# Editing a minibinder against RUN and FYVE domain-containing protein 1

The target is RUN and FYVE domain-containing protein 1.

Target sequence: GSSGSSGIKEVNQALKGHAWLKDDEATHCRQCEKEFSISRRKHHCRNCGHIFCNTCSSNELALPSYPKPVRVCDSCHTLLLQRCSSTAS

Starting binder sequence: SPQERREDRIYEEFFPFTQRLTARLLREVRTGEAKSTRAAMRKVRAEYVARARAKVSPSMARKLIAMFDMHLAFAVLALQ

Modelled complex:
Amino acid sequence: GSSGSSGIKEVNQALKGHAWLKDDEATHCRQCEKEFSISRRKHHCRNCGHIFCNTCSSNELALPSYPKPVRVCDSCHTLLLQRCSSTAS
Amino acid sequence: SPQERREDRIYEEFFPFTQRLTARLLREVRTGEAKSTRAAMRKVRAEYVARARAKVSPSMARKLIAMFDMHLAFAVLALQ
Repeated sequence: GSSGSSGIKEVNQALKGHAWLKDDEATHCRQCEKEFSISRRKHHCRNCGHIFCNTCSSNELALPSYPKPVRVCDSCHTLLLQRCSSTAS
Repeated sequence: SPQERREDRIYEEFFPFTQRLTARLLREVRTGEAKSTRAAMRKVRAEYVARARAKVSPSMARKLIAMFDMHLAFAVLALQ
């Protein structure tokens, strides 16, 4: 297969919906490792599917499979903006 | 909130249009119908901007357009 076809499929899969971890399976934020509690709520990153606290997932991005901007973690936010910046011009 | 629910409905109403315009961009570039990717992007963007400004408030149009620009960037990645 050509690189163009492979690249399209990979981008679509990486940026489409994803399997989320169940809320009751995570006890700590994946980034900062602080424990979830009544005051530190669980949030899914819509790009990678992992669970983070609000502080570590406070940004939103317009992902292709979602009609509106959706929550993403800090790592996905940086990664996706870098990739989109390099192609936007 | 009621404000957020209204905005969500608008995003959902515009999503098919977003999908149609990005599909058109990809088709025209892949078939060689477009002179360049940038020209095709400007064309679909202009159409999106016009519709957003005609249908919703200026503040909501800005949100929709910012979102559409990100969808365009992802469509361009798919061409590579």

Every structure and outcome here comes from computation, and none is confirmed by experiment.

1. Does D8I+Q80R compromise recognition of the target? Asp8, in the binder's first helix, forms a salt bridge with target Lys68, while the binder's terminal Gln80 grazes target Gly4 and Thr87. Yes, predicted recognition is badly compromised, and no reliable complex emerges. Isoleucine cannot pair with a positive charge, so losing the bridge is a plausible cause, though the arginine may contribute.

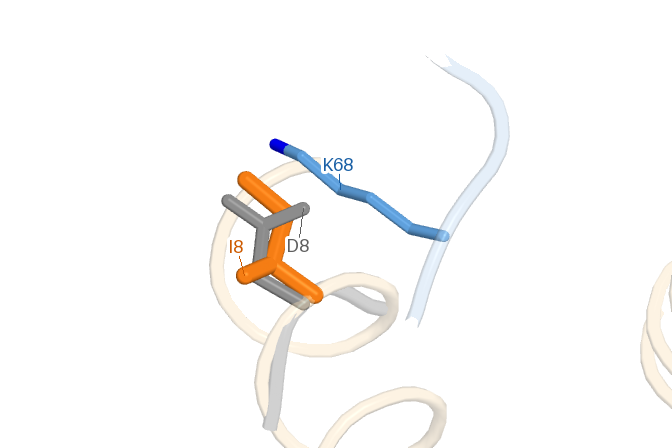
D8I is overlaid on the earlier pose near target Lys68, with the old side chain gray, the new one orange and the target blue. Dashes in these pictures mark polar contacts in a single prediction; the text goes by what most predictions agree on, which may be fewer bonds.

2. How does F15L+R38W affect affinity? Binder Phe15, in helix 1, rests against Tyr66 and Pro67 in a target loop, while Arg38, in binder helix 2, has no lasting contact. Predicted affinity falls steeply from that of the starting design, and the binder's placement becomes uncertain. Aromatic rings stack well against proline and tyrosine, which leucine may fail to mimic, but neither edit is tested alone.

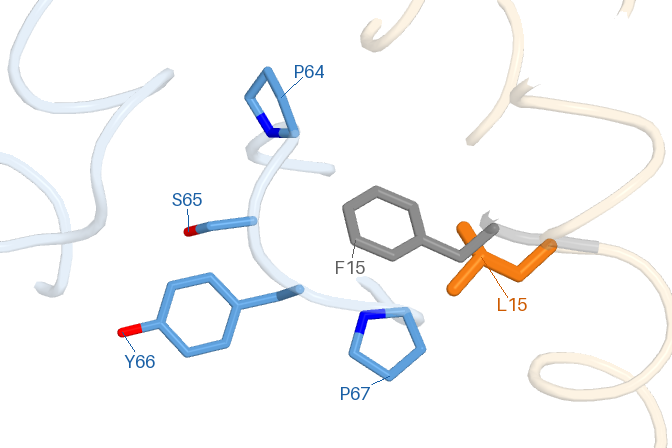
F15L is shown beside target Pro64, Ser65, Tyr66 and Pro67.

3. Does Y11F+E12R make the binder bind better? In its first helix, Tyr11 lies against target Lys68 and Pro69, and Glu12 against target Pro67. No, it is predicted to bind far worse, with no dependable docking. One edit removes a hydroxyl, and the other reverses a charge near a loop that carries a lysine. Either could be responsible.

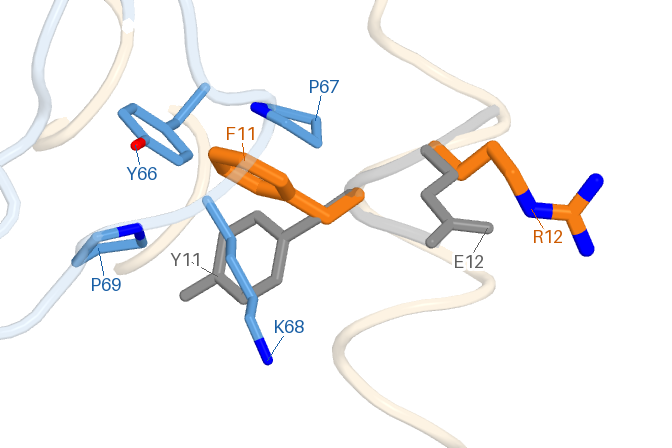
Y11F+E12R is overlaid on the earlier pose, with target Tyr66, Pro67, Lys68 and Pro69.

4. What is the verdict on M70H+L77W? Both sites lie in binder helix 3, where Met70 touches target Leu61 and Ala62, and Leu77 touches target Arg83 and Thr87. The pair is predicted to be highly detrimental, and the complex is too uncertain to interpret. Polar histidine may suit the nonpolar patch poorly, and tryptophan may need more room than leucine leaves.

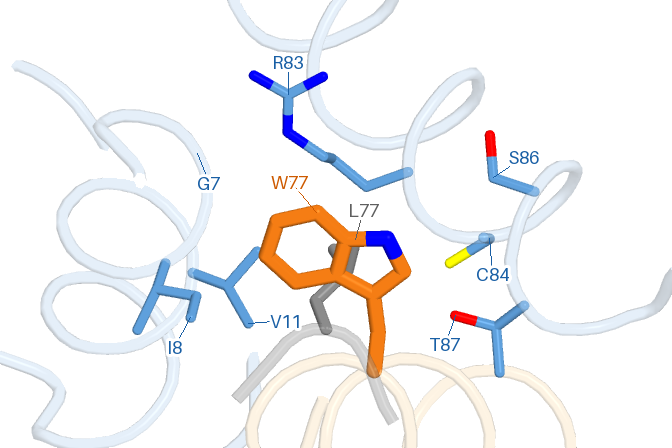
L77W is shown among target residues including Val11, Arg83, Cys84 and Thr87.

5. Is recognition compromised by A73P+L79N? In binder helix 3, Ala73 sits against target Cys84, while Leu79 has no regular partner on the target. Yes, modelled recognition suffers severely, with no credible arrangement of the chains. Proline lacks the backbone hydrogen bond donor that a helix needs, so a distorted helix is a likely explanation, although the asparagine's share is unknown.

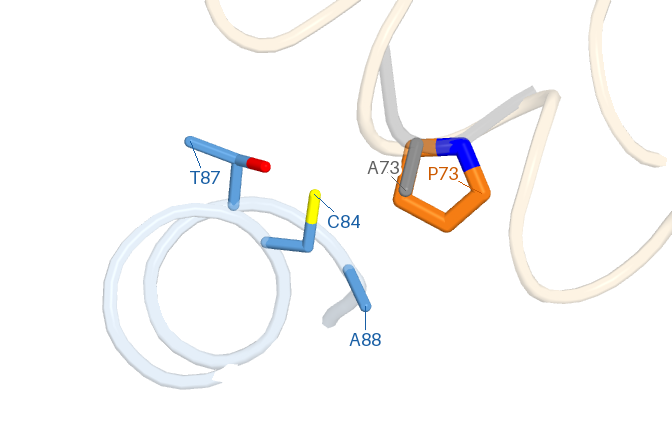
A73P is overlaid on the earlier pose beside target Cys84, Thr87 and Ala88.

6. What does F15W+T31S do to affinity? Binder Phe15 meets target Tyr66 and Pro67, whereas Thr31, further along the same helix, makes no consistent contact. Predicted affinity increases, so both edits carry forward in the best design so far. Binder Trp15 keeps those partners and adds target Ser65, Ser31 stays off the interface, and binder Met70 trades target Leu61 for Leu81. The larger ring may cover the loop more fully, though its effect is not separated from the serine's.

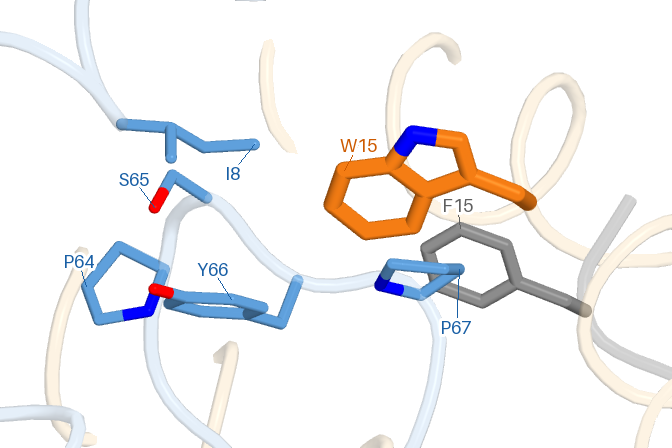
F15W is shown with target Ile8, Pro64, Ser65, Tyr66 and Pro67.

7. Does W15F+A73K improve binding? Binder Trp15 covers target Ser65, Tyr66 and Pro67, and binder Ala73 meets target Cys84. No, predicted binding is worse than in the best design so far. The restored Phe15 touches the same loop residues, and the new Lys73 reaches target Ala88 as well as Cys84, so the contacts alone do not explain the drop. A smaller ring or a long, charged side chain in alanine's place could each carry a cost.

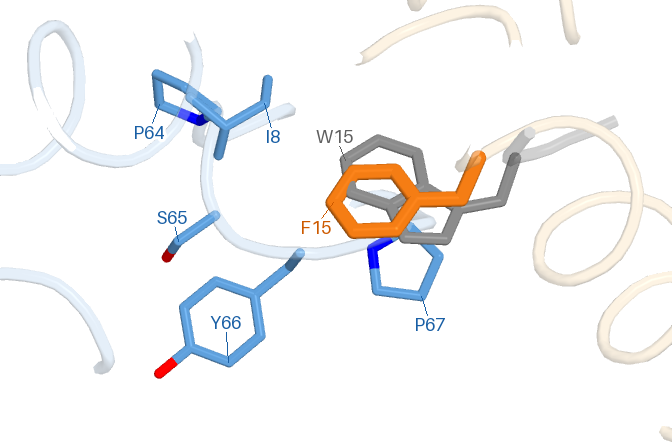
W15F is shown with target Ile8, Pro64, Ser65, Tyr66 and Pro67.

8. How does F74G+Q80M fare? Phe74, in binder helix 3, nestles among target Val11, Leu15, Leu63, Pro64, Leu80 and Cys84, while binder Gln80 only brushes target Thr87. The computed effect is very harmful, and no trustworthy pose remains. Glycine would leave this hydrophobic pocket empty and make the helix more flexible, which seems a likelier cause than the edit at the tip of the chain.

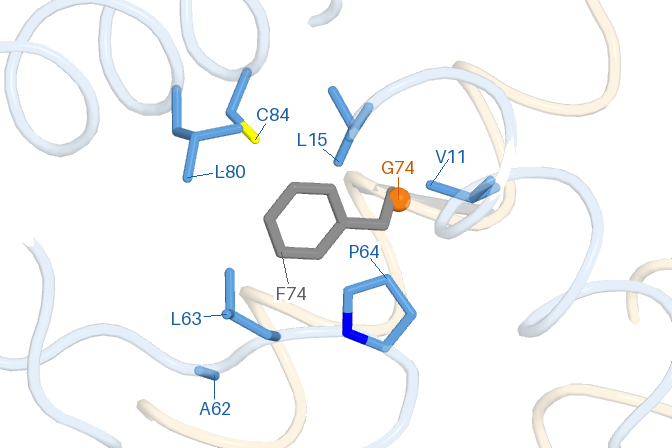
F74G is overlaid on the earlier pose among target residues including Leu15, Leu63, Pro64 and Leu80.

9. Does E12R+L77V impair recognition? Binder Glu12 touches target Pro67, and binder Leu77 leans on target Arg83 and Thr87. Yes, predicted recognition is weaker. The new Arg12 finds no stable partner, and Val77 keeps only target Thr87. Binder Met70 also loses target Leu81, while binder His71 gains target Ala62. Valine is probably too short to match leucine's reach, but both edited sites lose packing and both may matter.

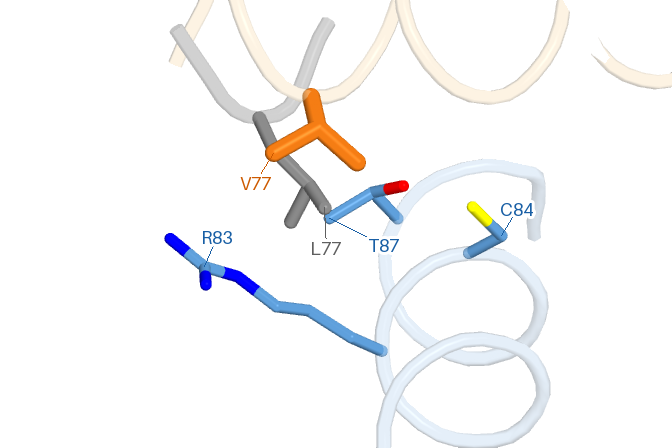
L77V is shown beside target Arg83, Cys84 and Thr87.

10. How does affinity respond to M70I+A73F? Binder Met70 contacts target Ala62, Leu81 and Cys84, and binder Ala73 shares that cysteine. Predicted affinity drops sharply. Ile70 retains only target Ala62, while Phe73 meets target Arg83 and Cys84. Nearby, binder Phe74, Val76 and Leu77 lose target Cys84, Thr87 and Arg83, respectively. This suggests that the bulky ring props helix 3 away from the target, although isoleucine's shorter reach could add to the loss.

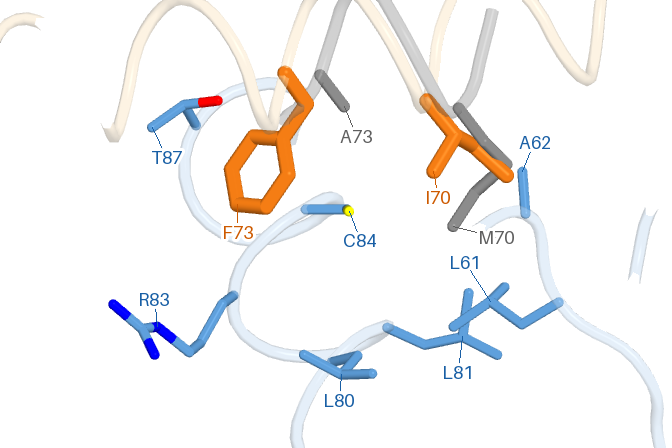
M70I+A73F is shown with target residues including Ala62, Leu81, Arg83 and Cys84.

11. Does the binder bind better with E4R+Q19K? Its Glu4 and Gln19 both lie in helix 1, and neither engages the target consistently. Yes, predicted binding goes up, and both edits join the best design so far. Arg4 forms a salt bridge with target Glu60, despite lying near the like charge of target Lys68, while Lys19 finds no steady partner. Binder Met70, Phe74 and Leu77 gain target Leu61, Ala14 and Val11, respectively, and binder Met67 loses target Lys68. The new bridge is an appealing explanation, but both edits make the binder more positive and neither is isolated.

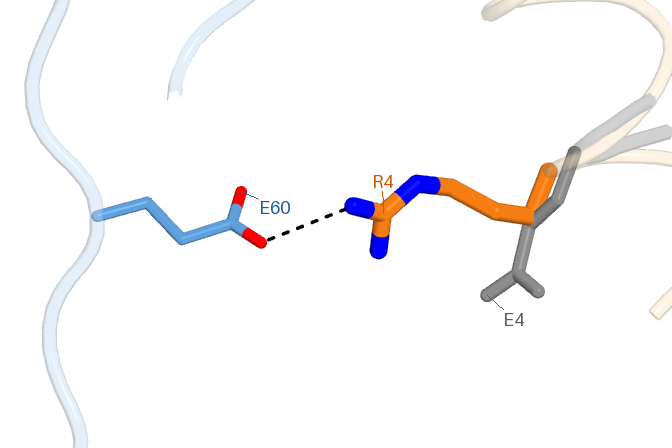
E4R is shown with target Glu60.

12. What is the verdict on W15V+M67E? Binder Trp15 lies along target Ser65, Tyr66 and Pro67, and Met67, in binder helix 3, touches target Ala62. The pair is predicted to be strongly detrimental, leaving no convincing complex. Valine offers much less surface than an aromatic ring, and glutamate brings a charge to a nonpolar contact. Either might loosen the hold on the loop.

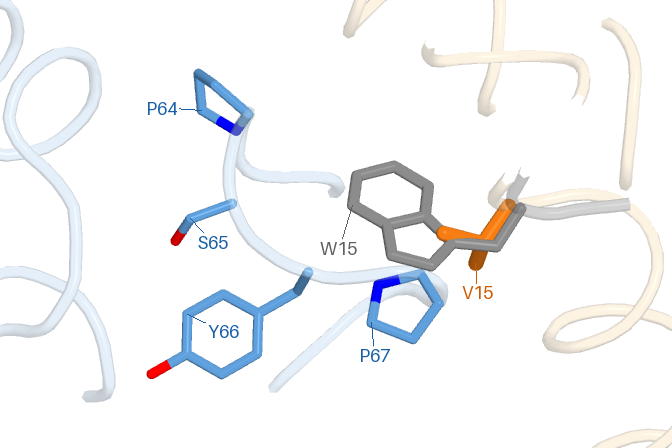
W15V is overlaid on the earlier pose beside target Pro64, Ser65, Tyr66 and Pro67.

13. Does F74G+A78E compromise recognition? Binder Phe74 now sits among target Ala14, Leu15, Leu63, Pro64, Leu80 and Cys84, and Ala78, a turn along the binder helix, also touches Leu15. Yes, predicted recognition deteriorates greatly, and the binder cannot be placed reliably. Both designs with Gly74 fare very poorly, which points to the missing ring, though a glutamate beside leucine is probably unhelpful too.

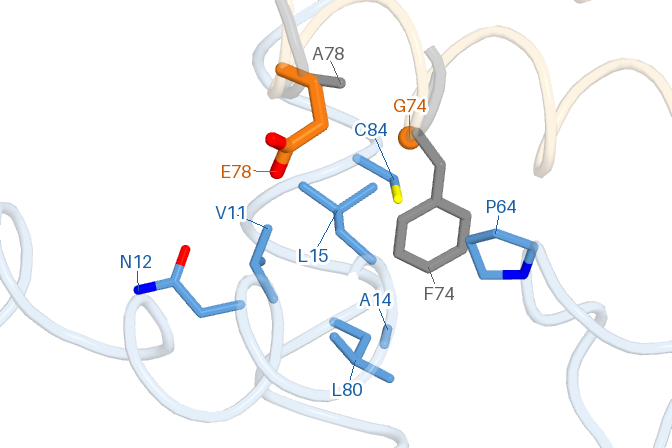
F74G+A78E is overlaid on the earlier pose among target residues including Ala14, Leu15, Leu80 and Cys84.

14. What effect does E12Y+A73F have on affinity? Binder Glu12 rests on target Pro67, and binder Ala73 on target Cys84. Computed affinity decreases greatly, and the binder shifts position. Tyr12 now meets target Leu79 and Arg83, and Phe73 meets target Val11, Asn12 and Leu15. Binder Asp8 loses its bridge to target Lys68, and binder Met70 leaves target Leu61 and Leu81. Taken with design 10, this suggests that the original pose has little room for a ring at position 73, though the tyrosine may also drive the shift.

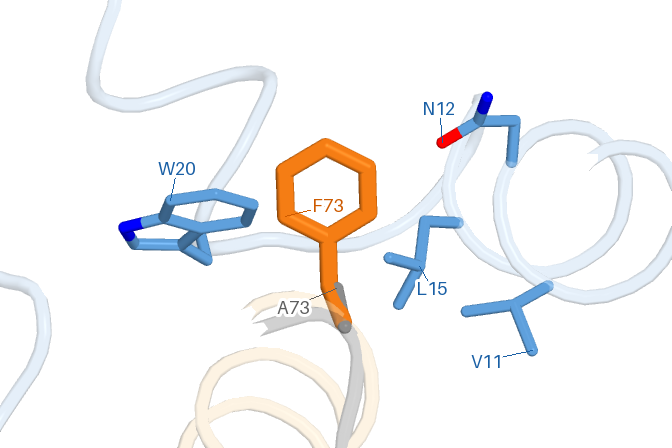
A73F is shown with the old binder overlaid on the new pose, near target Val11, Asn12, Leu15 and Trp20.

15. Does W15F+M70I strengthen binding? Binder Trp15 contacts target Ser65, Tyr66 and Pro67, while binder Met70 spans target Leu61, Ala62, Leu81 and Cys84. No, predicted binding stays about the same, and the edits are not kept. Phe15 holds target Tyr66 and Pro67, Ile70 holds target Leu61 and Ala62, and binder Met67 regains target Lys68. Preserving aromatic and hydrophobic character seems sufficient here. That makes the position 73 edits the likelier culprits in designs 7 and 10, although those designs lack E4R+Q19K.

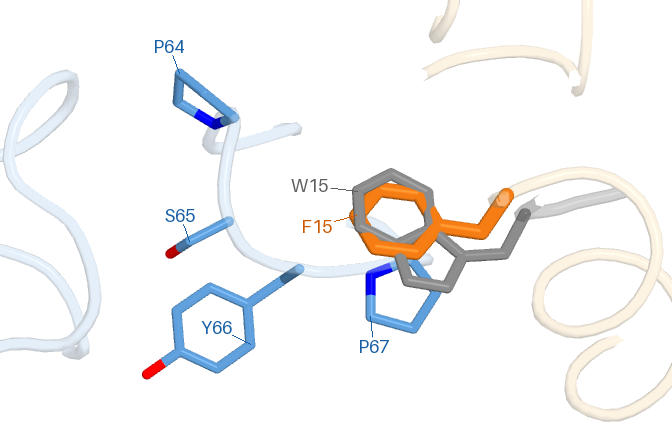
W15F is shown beside target Pro64, Ser65, Tyr66 and Pro67.

16. How does R4S+Y11D turn out? Binder Arg4 pairs with target Glu60 close to target Lys68, and binder Tyr11 presses against target Lys68 and Pro69. The predicted effect is severely detrimental, with no well-defined pose. Serine cannot form the salt bridge, and aspartate, although it might attract the lysine, cannot replace tyrosine's broad ring. Helix 1 probably loses both charge pairing and packing.

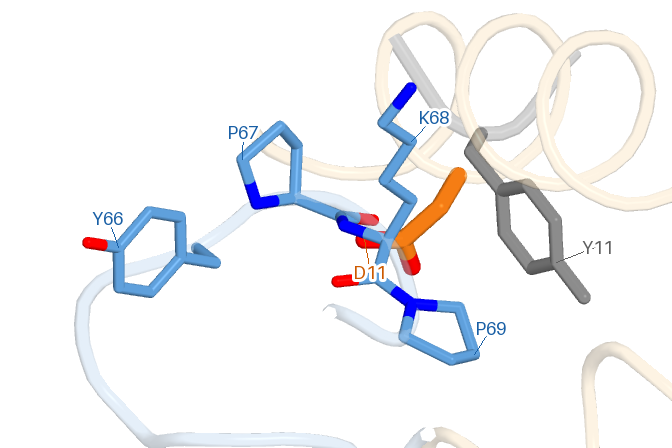
Y11D is overlaid on the earlier pose beside target Tyr66, Pro67, Lys68 and Pro69.

17. Is recognition impaired by E12P+M70Q? Binder Glu12 touches target Pro67, and binder Met70 fits between target Leu61, Ala62, Leu81 and Cys84. Yes, modelled recognition is far poorer, and the docking is too doubtful to read contacts from. Proline may disrupt helix 1, while glutamine, though similar to methionine in length, brings a polar amide to a greasy patch. Their effects cannot be separated.

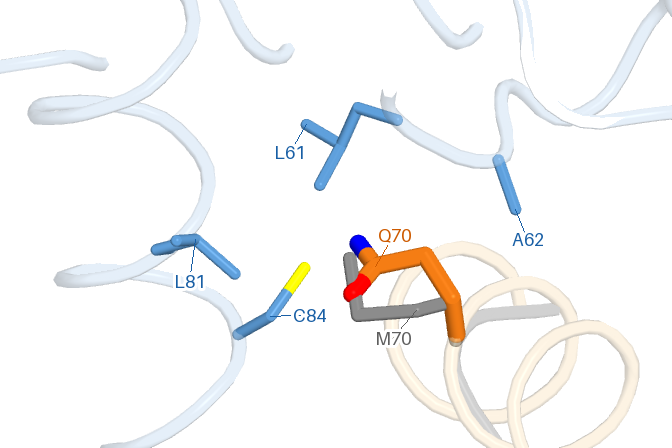
M70Q is overlaid on the earlier pose among target Leu61, Ala62, Leu81 and Cys84.

18. How does M70R+H71F change affinity? Binder Met70 touches target Leu61, Ala62, Leu81 and Cys84, and its neighbor His71 touches target Pro64. Predicted affinity is much lower. Arg70 keeps those partners except Leu81, and Phe71 spreads over target Ala62, Leu63 and Pro64. Binder Met67 gains target Lys68, while binder Leu77 loses target Arg83. These contacts hardly explain so large a drop. Partly burying arginine's charge may be costly, though the phenylalanine cannot be ruled out.

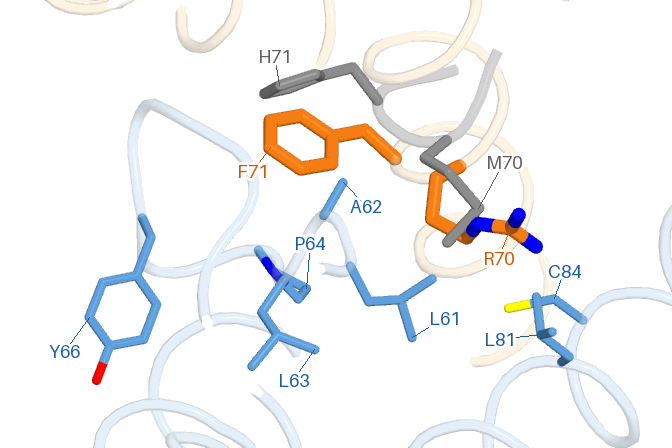
M70R+H71F is shown with target residues including Leu61, Ala62, Leu63, Pro64 and Cys84.

The best design overall is design 11, which carries E4R+F15W+Q19K+T31S and is predicted to bind far better than the starting binder, with a confidently modelled interface.

Final binder sequence: SPQRRREDRIYEEFWPFTKRLTARLLREVRSGEAKSTRAAMRKVRAEYVARARAKVSPSMARKLIAMFDMHLAFAVLALQ

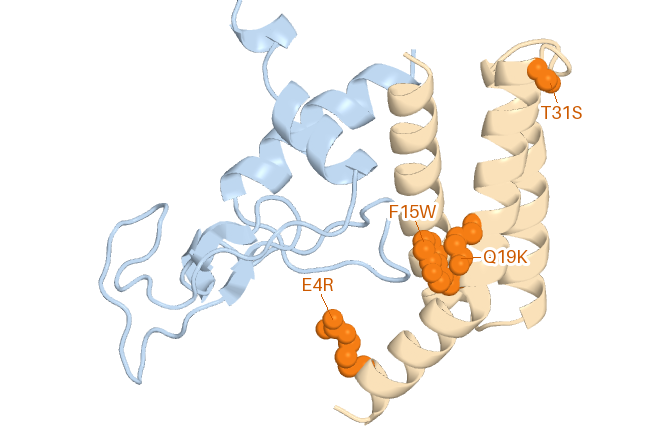
The whole final complex is shown with the target pale blue, the binder pale orange and the side chains that differ from the start as orange spheres.

The predictions favor a binder that holds the target's Glu60 to Pro69 loop with helix 1 and covers the adjoining hydrophobic surface with helix 3. Because the edits come in pairs, each position's preference is an inference. On binder helix 1, the favored pattern is an aromatic ring at 15, either tryptophan or phenylalanine, with Tyr11 and Glu12 lying against the loop. Complementary charges complete it, with binder Arg4 facing target Glu60 and binder Asp8 facing target Lys68.

On binder helix 3, the predictions favor Phe74 in the pocket lined by target Leu15, Leu63 and Leu80, hydrophobic side chains at 67 and 70, leucine at 77 and a small alanine at 73. They disfavor bulk at 73, glycine at 74, polar or charged side chains at 67, 70 and 78, loss of the rings at 11 and 15, and proline within either contacting helix.